Target, peptidyl-prolyl cis-trans isomerase B from Eubacteriales: MSEHPMLTIIMQDHQKMHFELYPEYAPASVSGFLRMVETHAYDGMSVARIVPDFVWQPWYDENKMPEMYHYVMEAETPFNGFKQNTLPLKRYTLALAGDGEHLSSPACFFIVAGDHCEERLNGRFAGIGRMVEGMAVFEALMQAPLRALPSPTDGVLINEPVFPQVIETIDFNLEGFQLVECPVFLP

Starting design, a 91-residue minibinder: MSEAERLIELIRRLLRNPKARAQLDESLERILTGEPDDGGTVEVELEIKPGRTLRIPVPARSSASLEEILRIIARILIFVLFFFEDADADR

Computed backbone of the complex, before any changes:
């Protein structure tokens, strides 16, 4: 029987989203992510990117935490040869960002917000958990008005909420899970 | 393997588009020949996907080591790919 850490994202208005994490699918990814959470790296972080019917993705403040998002790890995904992670990337799945091929962020995460995302995401991004409570909170966050901002990449816009959505903090309980090594590389 | 070689290998792993890999090679050659833009910066241009071009200002070799320049490229590329790649997959 696998122990599942429980994770809570607490928004600045005190609304909560609760997740069950699955180390059996992605042990290094869950461990690395929780080590980042322990640093309070997400406290005060704004959501900078919402793509309707696709993803909700927190943004970092370059002045507060540039190093966290520069770390890379080998992706725990079937596409990168890690066959153990078969967690489907469907609505309410918590996953780590990556290049969709070989590399994953231990820190940059997203929540799947669409019903038809599996064909695009499965096997390429490391699913690490799923939302088990707070779906109404999440759906309200997804319905917020957005504005398009330029990005460093020509022809790509960033859609951020007009009114900031701010993470107050992220808490977790290991529920008996023992953190494992997550090899990371900082360029 | 030297730190520069490790960084080049990482950058090449991040670049899918063969054109972008060639642009990297051309930019590094220009940086190593000591022909900087005025003001001590050089622009590295990478077409990371067809129609998607990233422009990275880096310090000239007179102002920074090759390793420092490569770290800037790697870190900006990681940031761009890890935040924008998901949006491109929505097509």
């Amino acid at each position: 029987m696998s122990e599942h850490p429980m994770l809570t994202i607490i928004m600045q208005d005190h609304q909560k989203m609760h997740f069950e994490l699955y180390p059996e699918y992605a042990p290094a990814s869950v461990s690395g992510f929780l080590r980042m959470v322990e640093t309070h790296a997400y406290d005060g972080m704004s959501v900078a990117r919402i793509v309707p019917d696709f993803v909700w993705q927190p943004w970092y403040d370059e002045n507060k935490m540039p190093e966290m998002y520069h770390y890379v790890m080998e992706a725990e995904t079937p596409f990168n040869g890690f066959k153990q992670n078969t967690l489907p990337l469907k609505r309410y799945t918590l996953a780590l960002a990556g290049d969709g091929e070989h590399l994953s962020s231990p820190a940059c995460f997203f929540i799947v917000a669409g019903d038809h995302c599996e064909e695009r995401l499965n096997g390429r991004f490391a699913g690490i958990g799923r939302m088990v409570e707070g779906m109404a909170v999440f759906e309200a966050l997804m319905q917020a008005p957005l504005r398009a901002l330029p990005s460093p990449t020509d022809g790509v816009l960033i859609n951020e909420p007009v009114f900031p959505q701010v993470i107050e903090t992220i808490d977790f309980n290991l529920e008996g899970f023992q953190l494992v090594e997550c090899p990371v590389f900082l360029p | 393997m030297s730190e520069a070689e490790r960084l080049i290998e990482l950058i090449r792993r991040l670049l899918r588009n063969p054109k972008a890999r060639a642009q990297l090679d051309e930019s590094l050659e220009r940086i190593l020949t000591g022909e900087p833009d005025d003001g001590g910066t050089v622009e590295v241009e990478l077409e990371i996907k067809p129609g998607r071009t990233l422009r990275i200002p880096v310090p000239a070799r007179s102002s920074a080591s090759l390793e420092e320049i490569l770290r800037i490229i790697a870190r900006i590329l990681i940031f761009v790919l890890f935040f924008f790649e998901d949006a491109d997959a929505d097509r």

The binder's helix 3 lies across target R49, Q57, W59 and the loop from G98 to S105. Its strand 2 runs beside target P152 to D154, and its helix 1 reaches target L103, F185 and P187. All structures, and all gains or losses in binding, are computed rather than measured.

## Design 1: R52K/F82L

Built from the starting design, R52K/F82L is predicted to be the weaker binder. In helix 3, F82 fits among target V72, G98, D99 and L103 to S105, with a backbone hydrogen bond to Q57. Leucine loses that bond and reaches only target A97, G98 and S105, suggesting that it underfills the site. K52 also lets go of target T153, so either replacement may contribute.

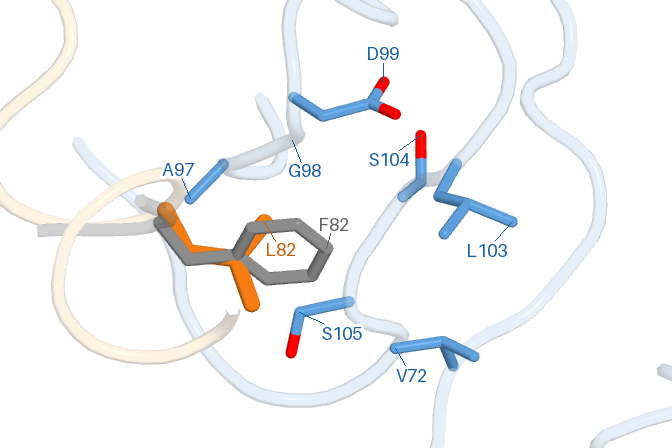
F82L beside target V72, G98 and L103 to S105, with the old side chain gray, the new one orange and target residues blue. In every panel, a dashed line is a polar contact in that particular model; a bond that most other predictions lack is treated as absent in the text.

## Design 2: R71L/A74H

With R71L/A74H in helix 3, modelled engagement with the target likely fades. Both original residues touch target P187. L71 has no steady partner, while H74 meets target L186 and hydrogen-bonds to the P187 backbone. Helix 1 loses P187 and its salt bridge from R13 to target E74, perhaps displaced by the bulkier histidine.

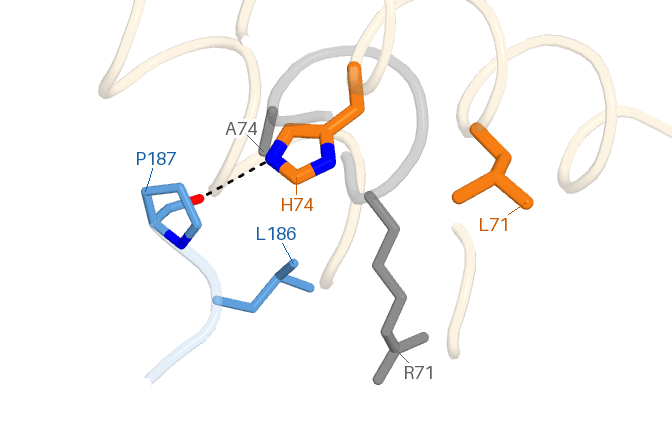
A74H and R71L near target L186 and P187.

## Design 3: I78M/V80M

I78M/V80M is predicted to make a far poorer binder. In helix 3, I78 rests against target V72 and P187, and V80 against target P152. The variant cannot be placed reliably, so its contacts are unknown. Long, flexible methionines may fit poorly where compact, branched side chains sat.

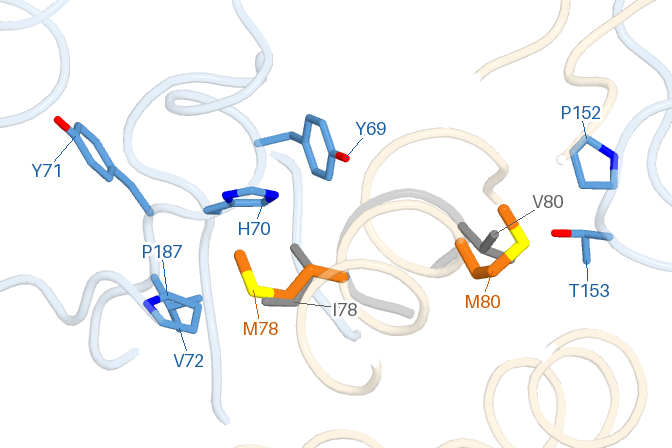
I78M and V80M with target V72, P152 and P187.

## Design 4: R16Y/F79L

Versus the working design, R16Y/F79L is expected to bind about equally well. Loop residue Y16 still touches target E101 but cannot form arginine's salt bridge. L79 keeps the contacts with target W59 and Y60. Neither that bridge nor a ring at 79 appears essential, and the starting design is retained.

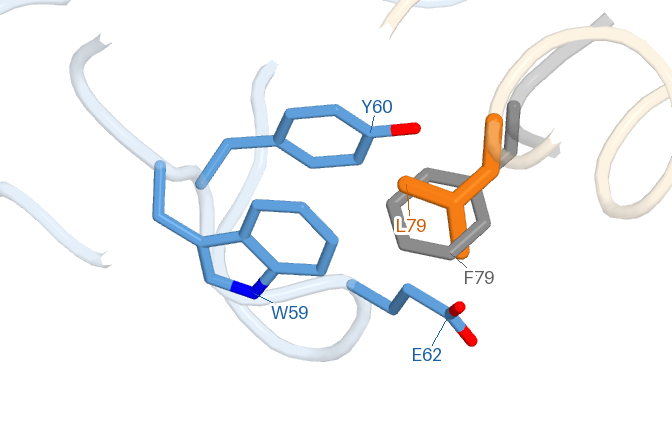
F79L beside target W59, Y60 and E62.

## Design 5: F79R/F83L/F84E/A87L

The F79R/F83L/F84E/A87L variant, changed only in helix 3, is predicted to be the stronger binder. R79 keeps target W59 and adds a salt bridge to E62. L83 retains target Q57 and W59, giving up Y60 and C108 while gaining A48. Where F84 had no steady partner, E84 hydrogen-bonds to target S151 and T153, despite the like charge of D154 nearby. L87 reaches target F54, F110 and F125, an aromatic patch that alanine is probably too small to fill.

The pose shifts, and no single replacement can be credited. All four carry forward into the working design.

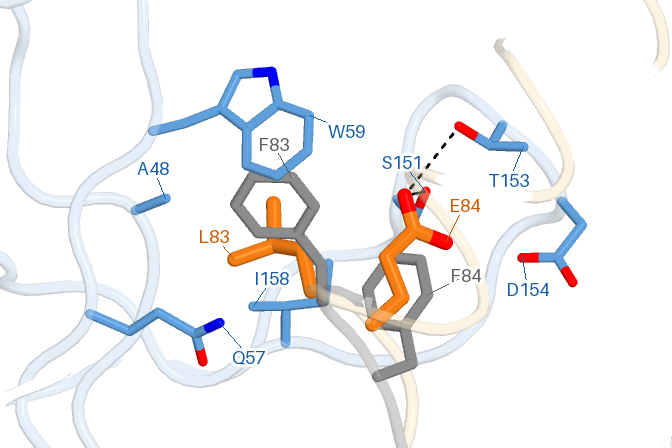
F84E and F83L among target Q57, W59, S151 and T153.

## Design 6: E84R/R91F

With E84R/R91F, computed engagement likely remains steady. R84 gives up the hydrogen bonds to target S151 and T153 and only grazes R49 and F125. Terminal F91 settles against target F54 and R120, and strand 2 gains backbone hydrogen bonds to target P152 and D154. These gains may offset the loss. The working design is unchanged.

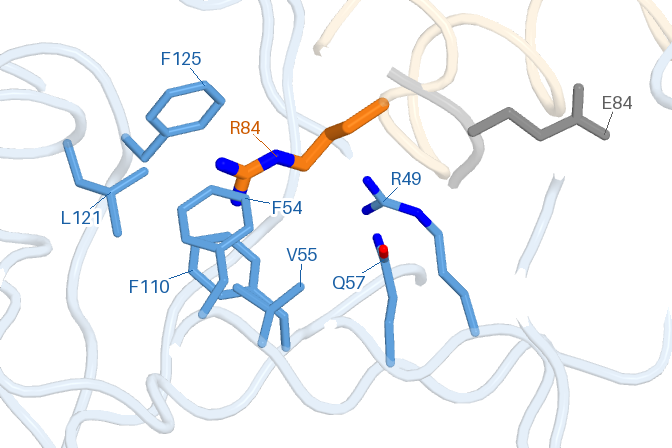
E84R near target R49, F54 and F125, with the old binder laid onto the new pose.

## Design 7: L14I/R79F/L83F/L87A

Relative to the working design, L14I/R79F/L83F/L87A is modelled as a much poorer binder. Restoring three starting residues removes the salt bridge to target E62 and the contacts with F54, F110 and F125, although F83 regains C108. In helix 1, I14 only brushes target L103, and the pose shifts. The result is consistent with a benefit from R79 or L87 but isolates neither.

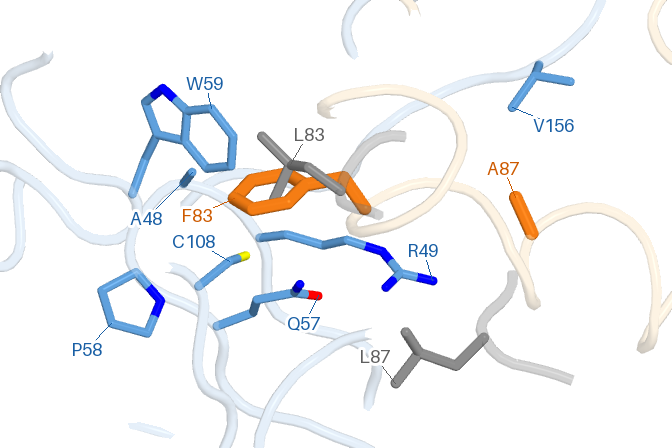
L83F and L87A with target R49, Q57, W59 and C108.

## Design 8: L14F/I76Q

L14F/I76Q is predicted to bind worse. F14 keeps target L103 and adds V72, whereas in helix 3, Q76 loses isoleucine's contact with target T153 and hardly reaches P152. The pose moves, taking binder L10 off target F185. The added contact at 14 apparently does not compensate for these losses.

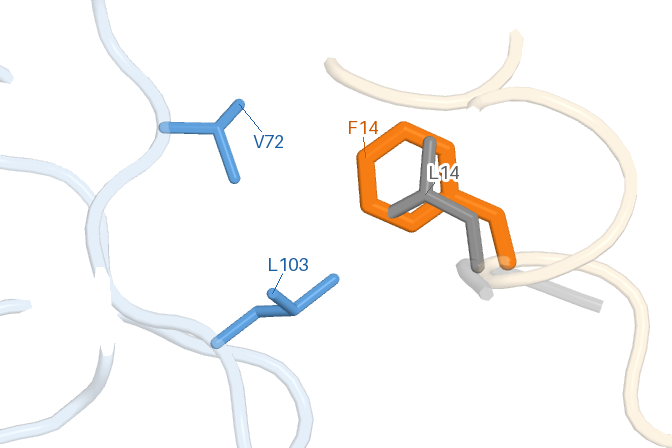
L14F beside target V72 and L103.

## Design 9: L54E/L87Q

The L54E/L87Q variant is computed to be by far the weaker binder, with no dependable placement on the target. In strand 2, L54 lies against target D154, which could repel a glutamate. Glutamine at 87 would bring a polar amide to target F54, F110 and F125. Both explanations are inferred from the working design.

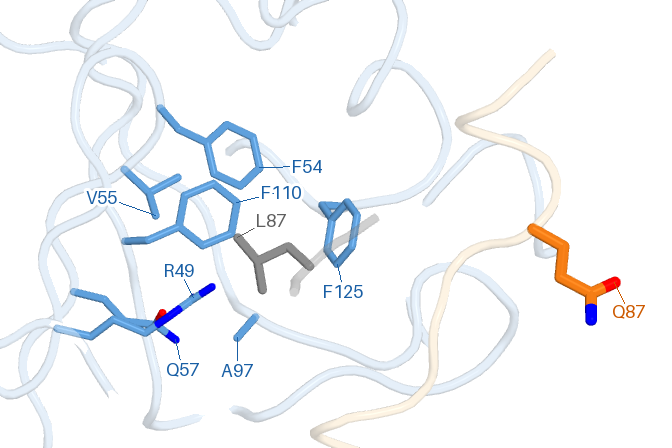
L87Q near target F54, F110 and F125, with the variant laid onto the earlier design's pose.

## Design 10: L7W/L10K

With L7W/L10K in helix 1, predicted engagement likely fades sharply. L7 contacts target P187, and L10 contacts target V72 and F185. In the shifted pose, both new residues lie by target H70, the tryptophan only loosely, and the helix loses target E74 and L103. Added bulk and charge probably suit this nonpolar face poorly.

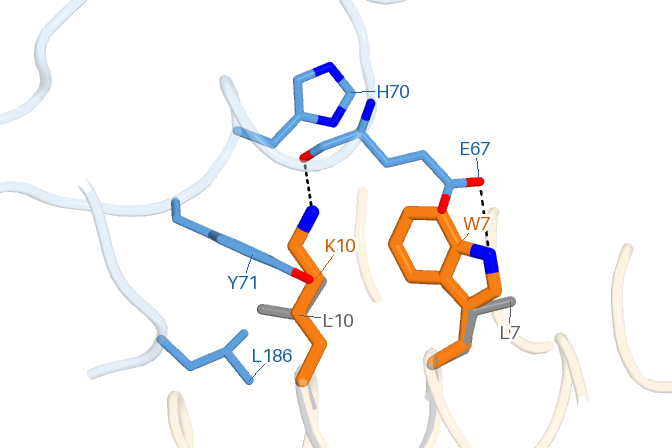
L10K and L7W near target H70 and L186, with the old binder laid onto the new pose.

## Design 11: L14R/E84V

L14R/E84V is expected to make a far poorer binder. R14 only skims target L103, where leucine sat closely. V84 leaves target S151 and T153 for the aromatic patch as the pose shifts, and helix 1 loses several contacts with target P187. Since design 6 tolerates losing E84, those missing hydrogen bonds may not be the whole explanation.

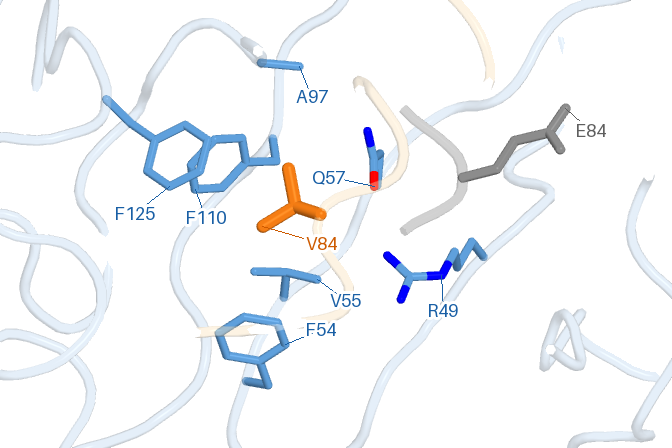
E84V near target F54, F110 and F125, with the old binder laid onto the new pose.

## Design 12: L54V/E85G

Versus the working design, L54V/E85G is predicted to bind better. V54 trades target D154 for P152 and T153, and neighboring T53 regains its backbone hydrogen bond to target D154. The shorter side chain may seat strand 2 more snugly, although that bond also returns in designs that fare worse. In helix 3, position 85 makes only marginal contact before and after, so the contacts do not explain its role. Both replacements carry forward.

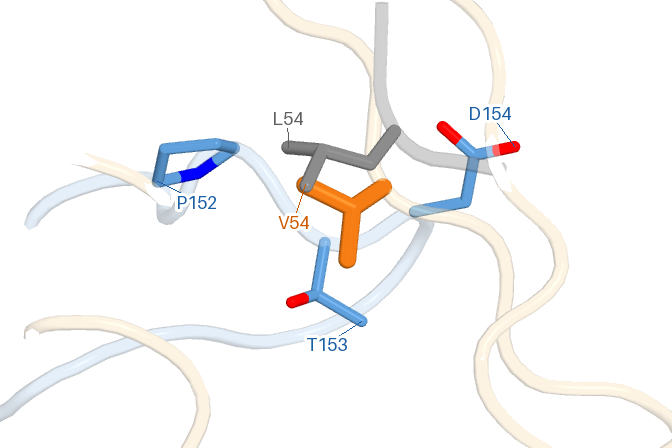
L54V beside target P152, T153 and D154.

## Design 13: L7V/L14K/K49R/L83Y

The L7V/L14K/K49R/L83Y variant is modelled as much the weaker binder. L83 sits among target A48, R49, Q57 and W59, with a backbone hydrogen bond to R49. Of these, tyrosine keeps only W59, moving toward target M65 and Y69 as the pose shifts. In strand 1, K49R loses a salt bridge to target E101. V7 and K14 touch target P187 and E101, respectively, but helix 1 loses L186. The cause may be shared.

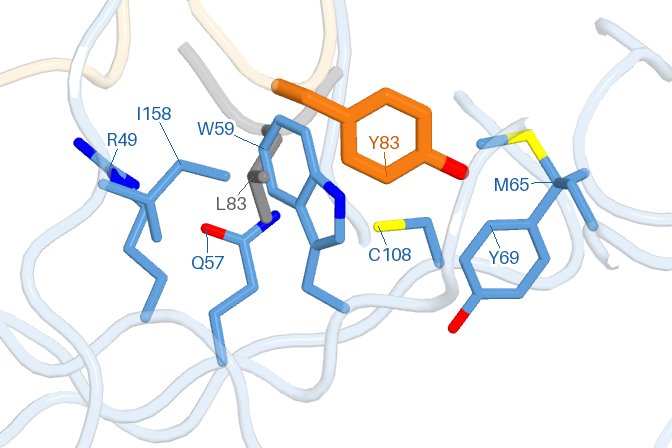
L83Y among target R49, Q57, W59, M65 and Y69.

## Design 14: R55A/R71L/I76T/L81E

With R55A/R71L/I76T/L81E, computed engagement likely declines. In strand 2, A55 keeps the backbone hydrogen bond to target P152 but loses arginine's packing and salt bridge with D154. The three helix 3 replacements retain their partners. The lost charge pair is therefore the most visible explanation, though it is not tested alone.

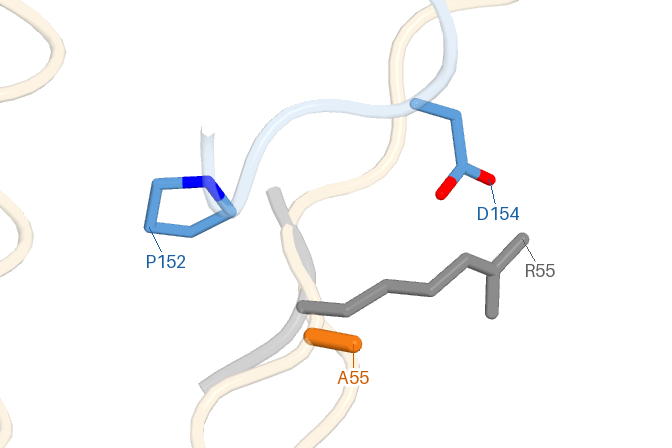
R55A beside target P152 and D154.

## Design 15: L7S/L83E

L7S/L83E is predicted to make a much poorer binder. Position 7 makes little contact with either side chain. E83 keeps target W59 and adds Y60 but loses A48, R49 and Q57, while the pose shifts and helix 1 leaves target F185 and L186. Burying a carboxylate in leucine's place is probably costly, even near target R49.

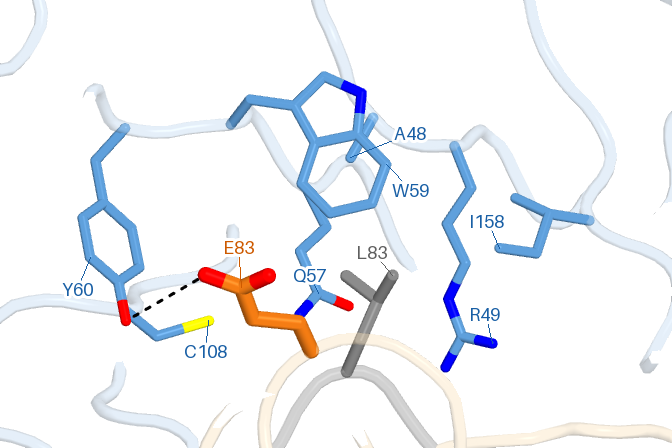
L83E among target R49, Q57, W59 and Y60.

## What the predictions favor

The best design overall is design 12, which carries L54V/F79R/F83L/F84E/E85G/A87L. It has a confidently modelled interface and is predicted to bind far better than the start.

Final sequence: MSEAERLIELIRRLLRNPKARAQLDESLERILTGEPDDGGTVEVELEIKPGRTVRIPVPARSSASLEEILRIIARILIRVLFLEGDLDADR

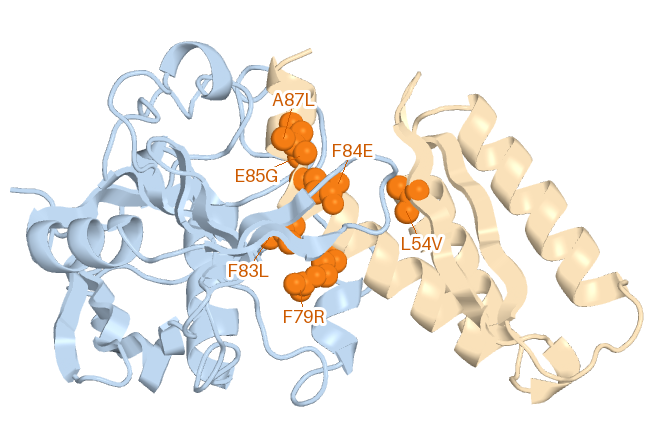
The final complex, with the target pale blue, the binder pale orange and side chains that differ from the start as orange spheres.

Because replacements always come in groups, preferences at single positions are inferences. Helix 3 carries most of the interface. The predictions favor an aromatic F82 against the target loop from A97 to S105, a nonpolar L83 by target Q57 and W59, and compact, branched side chains at 78 and 80. Leucine is favored at 87, although it finally rests on target V156, with binder D86 covering target F54 and F125. Positions 79 and 84 appear more tolerant.

Around this core, the predictions favor a small nonpolar residue at 54 against target P152 and T153, and leucines retained at 7, 10 and 14. Charges are best matched to the target, as with binder R13 to target E74, R55 to D154, D86 to R49 and D90 to R120. They disfavor charge or a hydroxyl at 83, methionines together at 78 and 80, polar residues together at 54 and 87, and added bulk or charge on the nonpolar face of helix 1.